Nanobody changes at the surface of a Streptosporangiaceae bacteriocin

The surface we are covering is a face of strands, bordered by loops, with aliphatic, aromatic and polar side chains close together. It belongs to a lactococcin 972 family bacteriocin from Streptosporangiaceae. Every structure and outcome here is a computed prediction, with no laboratory measurement behind it.

The target: MARNLLRVLLPALAAGAIVAGGGTAALADGPTEGSVVLDAPGGGVTTLEVKNVGGGQWHYGTSLTEGFSNYYHERNCHGSSAVSGRNYVQDYDVPRLQWSRAGVWRDGKATIEAYWRNTC

The starting nanobody: EVQLVESGGGLVQAGGSLRLSCVASGIDFSLDYMAWYRQPPGNERDWVATILGDATAYADSVKGRFTVSRDNAKNTLYLQMNSLEPEDTATYYCWDIDRAIWGQGTLVTVSS

In silico complex, binder last:
């Protein structure tokens, strides 16, 4: 499960707001990016969440030692990122029909922040 | 050279159960990060369930009725489907997320 990835120390720079999709603006659409903040899991188990967002599928979760953000889109190029304190991983500009995958080691007791986008 | 082959589909009456299998072929194969999807007739593929290590997640429409599991010694992913409804009629596919490959599908038909 956990990915053994080394990170550069960068803060997440994605515009991390999910835009509520109430009004239509000539799009199919709703938000083009989004994020979530995740605390450490209780009991040491790995969490897994799966959401349909931005026309794609977003998998995210945490353990005591890691967090991840994986995003798949059939129609758009797309990306994901994950951050914990000083640790940061991004996987942007991923072609359609491939997973964007970002796994990050937890930085001490910091939270995990998971991000997706459906654009490049 | 890795291939996934689904099996266990068939015709079943509403309220019944089926267990689907997805067998992976290839050397040193791991099924740690896998999903089930389904494609109802005339519709797009819909996500059903994902397994990652010991963690699982399910679509709302199947929670409590379907269970995903795997047996790495047999290189097999399973989907236990209980309390089947006509709306569960679809071709079911397994998906190896790490390798980004799909199986060929197995048809499940649930009659009322």
């Amino acid at each position: 499960m956990a990915r053994n990835l080394l990170r550069v120390l960068l803060p997440a720079l994605a515009a991390g707001a999910i835009v509520a999709g109430g009004g239509t603006a000539a799009l199919a659409d709703g938000p083009t990016e989004g994020s979530v903040v995740l605390d450490a899991p209780g009991g040491g188990v790995t969490t897994l969440e799966v959401k349909n967002v931005g026309g794609g599928q977003w998998h995210y979760g945490t353990s005591l030692t890691e967090g991840f953000s994986n995003y798949y889109h059939e129609r758009n190029c797309h990306g994901s990122s994950a951050v914990s304190g000083r640790n940061y991983v991004q996987d942007y500009d991923v072609p359609r029909l491939q997973w964007s995958r970002a796994g990050v080691w937890r930085d001490g007791k910091a939270t995990i922040e998971a991000y997706w986008r459906n654009t490049c | 050279e890795v291939q996934l082959v689904e099996s266990g589909g068939g015709l079943v009456q509403a309220g019944g159960s089926l267990r689907l299998s997805c067998v992976a072929s290839g050397i040193d194969f791991s099924l740690d990060y896998m999903a089930w999807y389904r494609q109802p007739p005339g519709n797009e593929r819909d996500w059903v369930a994902t397994i990652l290590g010991d963690a699982t997640a399910y679509a709302d429409s199947v929670k409590g009725r379907f269970t995903v599991s795997r047996d790495n010694a047999k290189n097999t992913l399973y989907l236990q489907m209980n309390s089947l409804e006509p709306e569960d009629t679809a071709t079911y596919y397994c998906w190896d997320i790490d390798r980004a490959i799909w199986g060929q599908g197995t048809l499940v038909t649930v009659s009322s």

Numbering runs sequentially along each chain, without an antibody scheme. At the start, the binder's CDR2 lies against target Leu48, Val50, His59 and Phe68, while CDR3 meets target Tyr72, Trp99 and Arg101. We compare each mutant with the template, the best design so far.

1. We begin with D54R in CDR2 and A100N in CDR3, where neither old residue has a steady target contact. The mutant ranks higher and becomes the template. Binder Asn100 hydrogen-bonds to the backbone of target Leu97, while binder Arg54 stays unengaged and Thr50 loses its packing on target His59. The new bond is the likely benefit, though the changes come together.

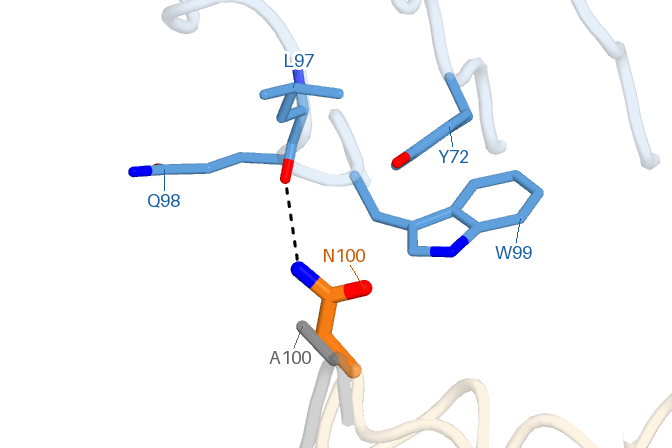
A100N near target Leu97, Gln98 and Trp99, with the old side chain gray, the new one orange and target residues blue. These views use one predicted model apiece and draw its polar contacts as dashes; the text counts only contacts that most of the models share.

2. Next come L52W and A55I in CDR2. Binder Leu52 packs against target Leu48 and Phe68, and binder Ala55 grazes target Thr46, Thr47 and Leu48. Predicted affinity decreases sharply. No reliable pose emerges; the combined bulk may be hard to accommodate.

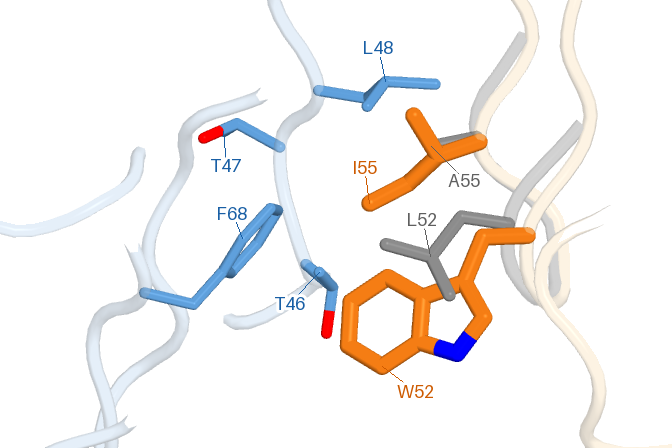
L52W and A55I on the template's pose, near target Thr46, Leu48 and Phe68.

3. Now take F29S in CDR1 and T50V in CDR2. Binder Phe29 has no steady contact, and Thr50 rests on target Leu48. This mutant is predicted to bind better, so both changes stay. The binder's new valine packs on target Leu48, Val50 and His59; replacing a hydroxyl with a methyl plausibly suits this largely nonpolar patch, though F29S may contribute indirectly. Binder Tyr37 also gains packing on target Gln57, and binder Asp46 a hydrogen bond to target Asn52.

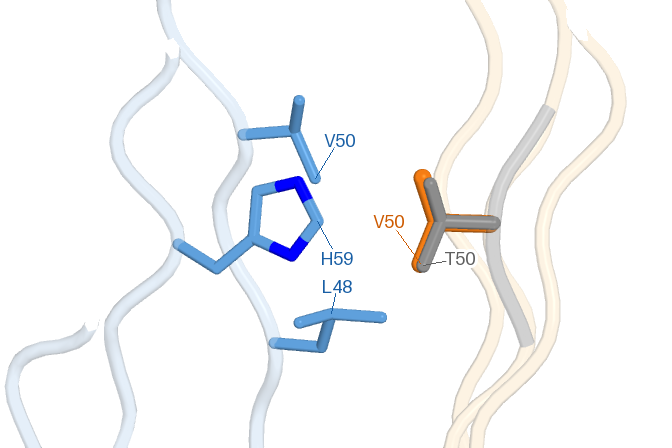
T50V beside target Leu48, Val50 and His59.

4. Here we combine Y33N, L52V, A55T and I97L. In CDR1, binder Tyr33 hydrogen-bonds to target His59 and Asn70. Binder Leu52 packs on target Leu48 and Phe68, binder Ala55 skims target Thr46 and Leu48, and binder Ile97 packs on target Trp99, its backbone bonding to target Arg101. The mutant ranks far lower. With no dependable pose, we cannot apportion the loss.

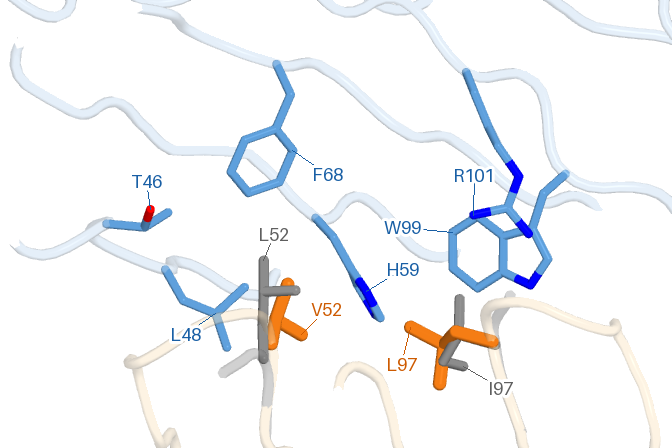
L52V and I97L on the template's pose, near target Leu48, Phe68 and Trp99.

5. Consider A57V with D98M. Binder Ala57 sits against target Leu48 and Val50, and binder Asp98 forms a salt bridge with target Arg101. The pair is predicted to be very harmful. The pose is uncertain, but methionine cannot supply the charge, and valine may crowd the alanine's site.

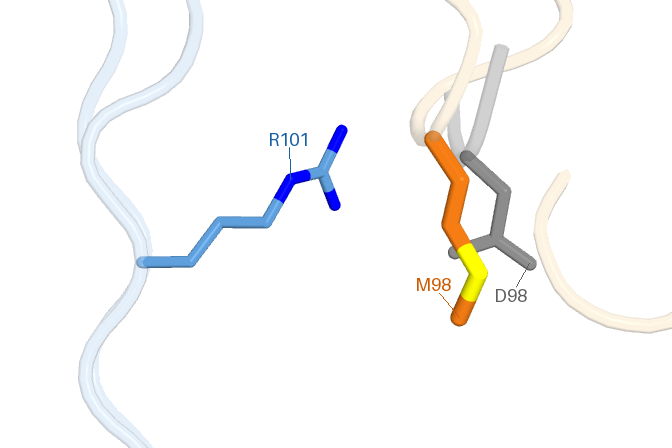
D98M on the template's pose, beside target Arg101.

6. Y33F and A57G alter the binder tyrosine bonded to target His59 and Asn70 and the alanine on target Leu48 and Val50. Predicted affinity decreases steeply, with no convincing pose. Just a hydroxyl and a methyl are gone, suggesting that at least one matters greatly.

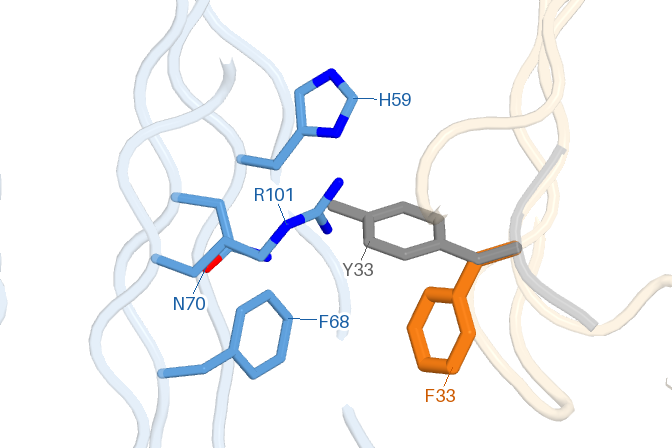
Y33F on the template's pose, near target His59 and Asn70.

7. With V50G and D98S, we replace the binder valine on target Leu48, Val50 and His59 and the aspartate paired with target Arg101. The mutant is predicted to bind much worse. It has no trustworthy pose, plausibly because packing and charge disappear together.

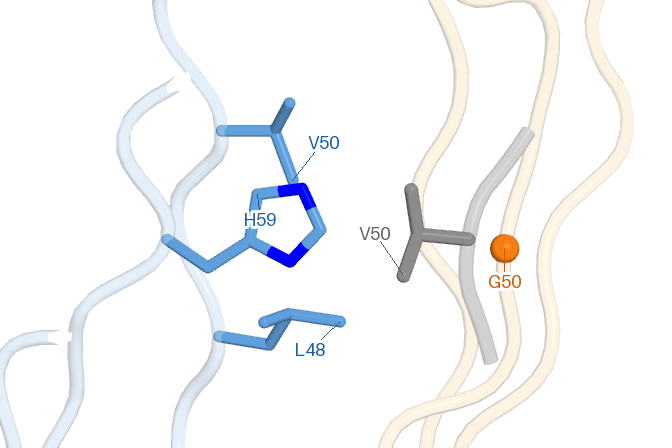
V50G on the template's pose, near target Leu48, Val50 and His59.

8. L52T and N100R involve the binder's packing on target Leu48 and Phe68 and its bond to the backbone of target Leu97. This mutant ranks lower. The shorter binder Thr52 reaches only target Leu48, and binder Arg100 merely brushes target Leu97 and Gln98. Binder Tyr37 also loses packing on target Gln57. Any of these losses could contribute.

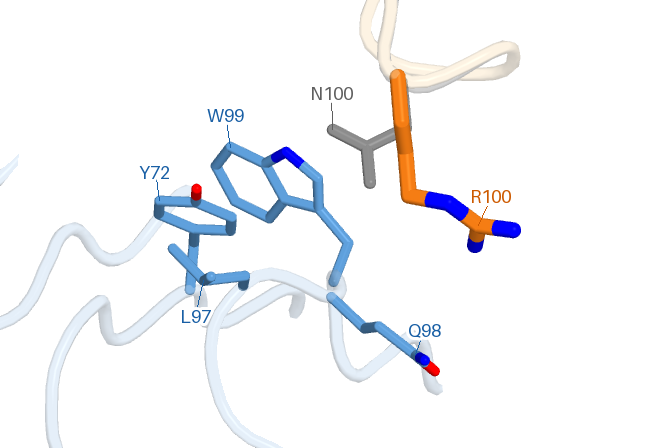
N100R near target Leu97, Gln98 and Trp99.

9. We turn to D28I, S30N, V50T and N100H. Binder Asp28 and Ser30 lack steady contacts, its valine packs on target Leu48, Val50 and His59, and Asn100 bonds to target Leu97. The set is predicted to be very harmful. Histidine keeps the backbone bond, but threonine misses target Val50, and the Tyr37 and Asp46 contacts the binder gained in mutant 3 vanish. That supports valine here without isolating it.

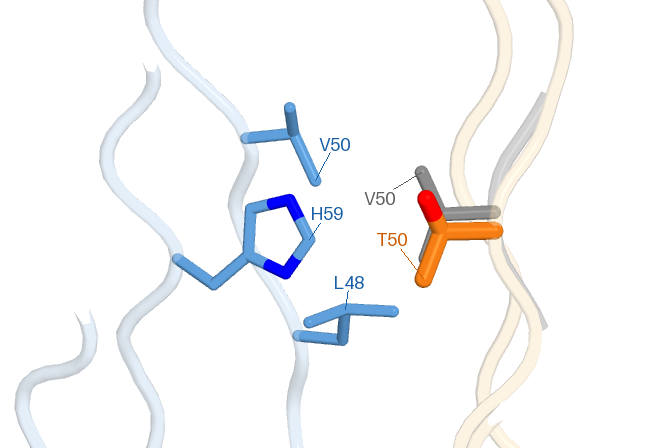
V50T beside target Leu48, Val50 and His59.

10. Y33A and L52Y replace the binder tyrosine bonded to target His59 and Asn70 and the leucine on target Leu48 and Phe68. The mutant ranks far lower. Binder Ala33 loses contact, while binder Tyr52 keeps the packing and takes over both hydrogen-bond partners. Apparently, reaching the same partners from another position is not enough.

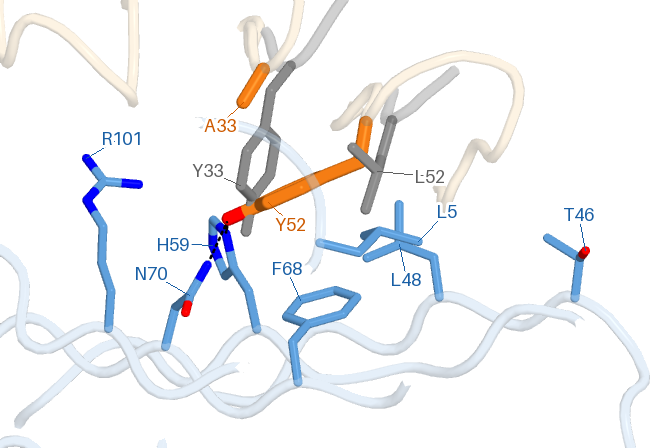
L52Y and Y33A near target Leu48, His59, Phe68 and Asn70.

11. Now we apply D28I, R54D, T56V and I101L. Of the old binder residues, only Thr56 touches the target, lightly, at Leu48. Predicted affinity increases, and all four changes enter the template. The new side chains add no contacts. Elsewhere, binder Tyr33 gains packing on target Arg101 and binder Ala55 on target Thr46, while binder Tyr37 and Leu52 lose packing on target Gln57 and Leu48, respectively. The contacts do not clearly explain the gain.

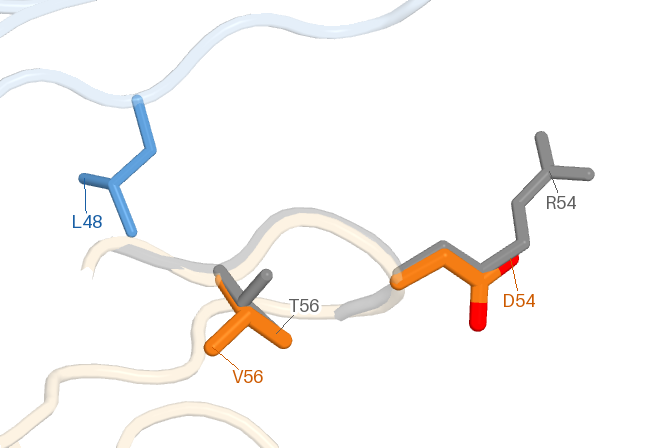
T56V and R54D near target Leu48, with the earlier binder overlaid on the mutant's pose.

12. Y33Q, A55L, D98E and N100E alter binder residues that contact, respectively, target His59, Asn70 and Arg101; Thr46; Arg101; and Leu97. This mutant is predicted to bind much worse. Binder Gln33 disengages and Glu98 hardly reaches target Arg101. Binder Glu100 takes up that salt bridge and bonds to the backbone of target Trp99, and binder Leu55 packs more widely, but these additions seem unable to compensate.

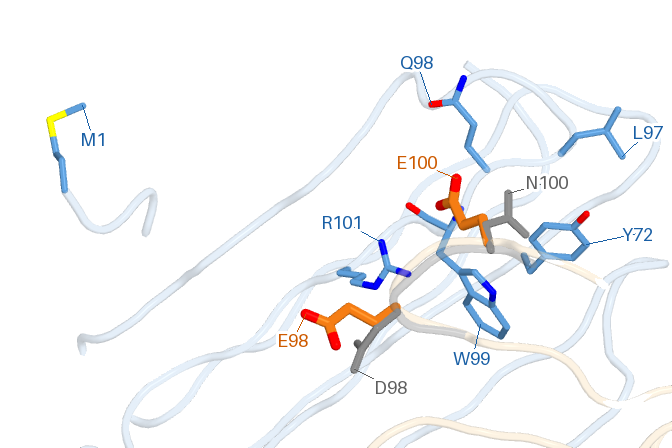
N100E and D98E near target Gln98, Trp99 and Arg101.

13. Y33F and A57G return on the current template, where the binder's tyrosine contacts target His59, Asn70 and Arg101 and its alanine target Leu48 and Val50. The mutant ranks far lower. Binder Phe33 holds no steady contact, Gly57 only grazes target Leu48, and binder Asp46 loses its bond. The hydroxyl may hold the ring in place, although the missing methyl could matter too.

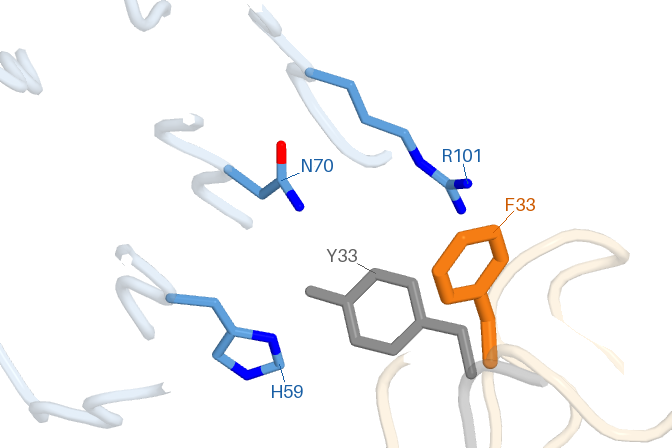
Y33F near target His59, Asn70 and Arg101.

14. V50Y and A55W replace the binder valine on target Leu48, Val50 and His59 and the alanine on target Thr46. Predicted affinity decreases greatly. No credible pose results, perhaps because one or both rigid aromatic groups crowd the strands.

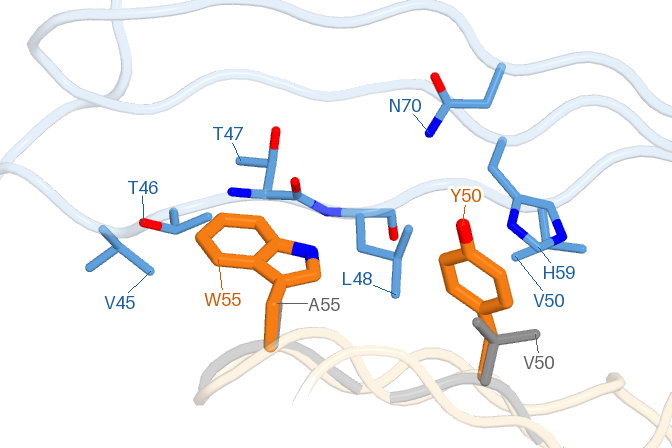
V50Y and A55W on the template's pose, near target Thr46, Leu48, Val50 and His59.

15. Take I51L with N100R. Binder Ile51 brushes target Leu48, and Asn100 bonds to the backbone of target Leu97. The pair is predicted to be harmful. Binder Leu51 loses contact, and Arg100 packs on target Gln98 without the hydrogen bond, a likely cost shared with mutant 8.

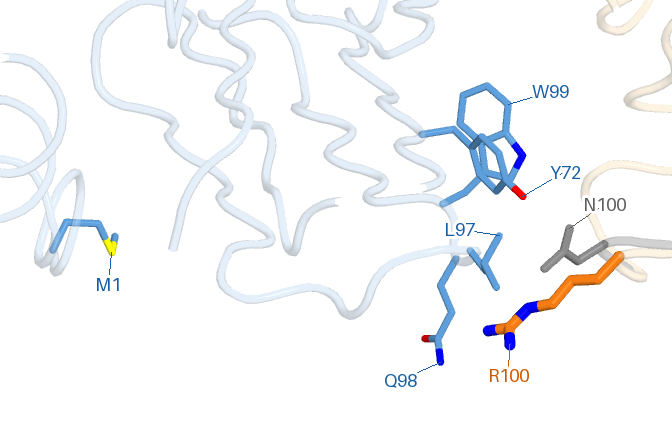
N100R near target Leu97, Gln98 and Trp99.

16. L52K and A55R change the binder leucine on target Phe68 and the alanine on target Thr46. They are predicted to be harmless, ranking about level with the template, which stays. Binder Lys52 still packs on target Phe68, probably through its hydrocarbon stem. Binder Arg55 packs on target Thr46, Thr47 and Leu48 and bonds to the backbone of Thr47 and Thr62, without net benefit.

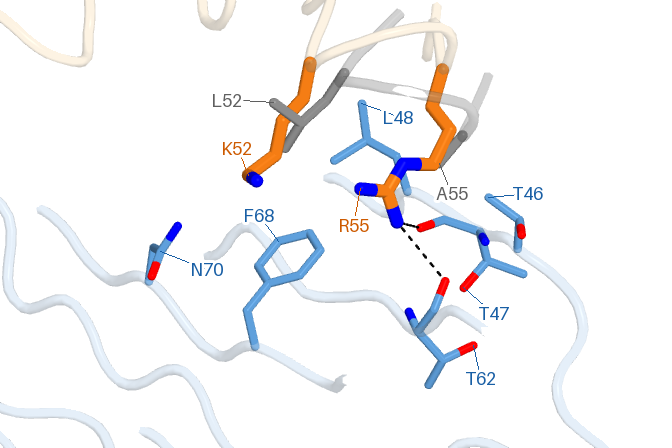
A55R and L52K near target Thr46, Thr47, Thr62 and Phe68.

Mutant 11 is the best overall. It carries D28I, F29S, T50V, T56V, A100N and I101L, has a confidently modelled interface, and ranks far higher than the start.

Its sequence: EVQLVESGGGLVQAGGSLRLSCVASGIISSLDYMAWYRQPPGNERDWVAVILGDAVAYADSVKGRFTVSRDNAKNTLYLQMNSLEPEDTATYYCWDIDRNLWGQGTLVTVSS

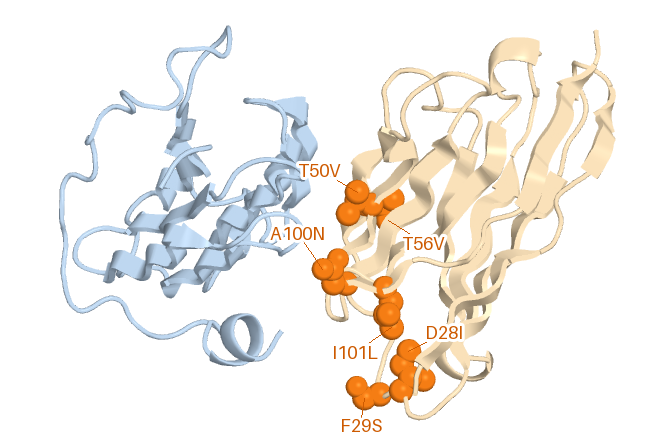
The final complex, with the target pale blue, the binder pale orange and side chains differing from the start as orange spheres.

So what does this target want? The predictions favor binder Tyr33, with its hydroxyl, at target His59 and Asn70, and compact nonpolar residues, binder Val50 and Ala57, against target Leu48 and Val50. Binder position 52 seems to need enough reach for target Phe68, supplied by leucine or lysine. In CDR3, they favor Asp98 opposite target Arg101 and Asn100 at the backbone of target Leu97. Binder Trp95 and Ile97 cover target Trp99, while framework Tyr37, Asp46 and Trp47 add support, though of these five only Ile97 is ever varied.

Because the changes come in groups, these preferences are inferences. The predictions argue against replacing binder Tyr33 or Asp98, putting glycine at binder positions 50 or 57, adding aromatic bulk to CDR2, or using arginine at binder position 100. Extra contacts alone do not promise higher predicted affinity.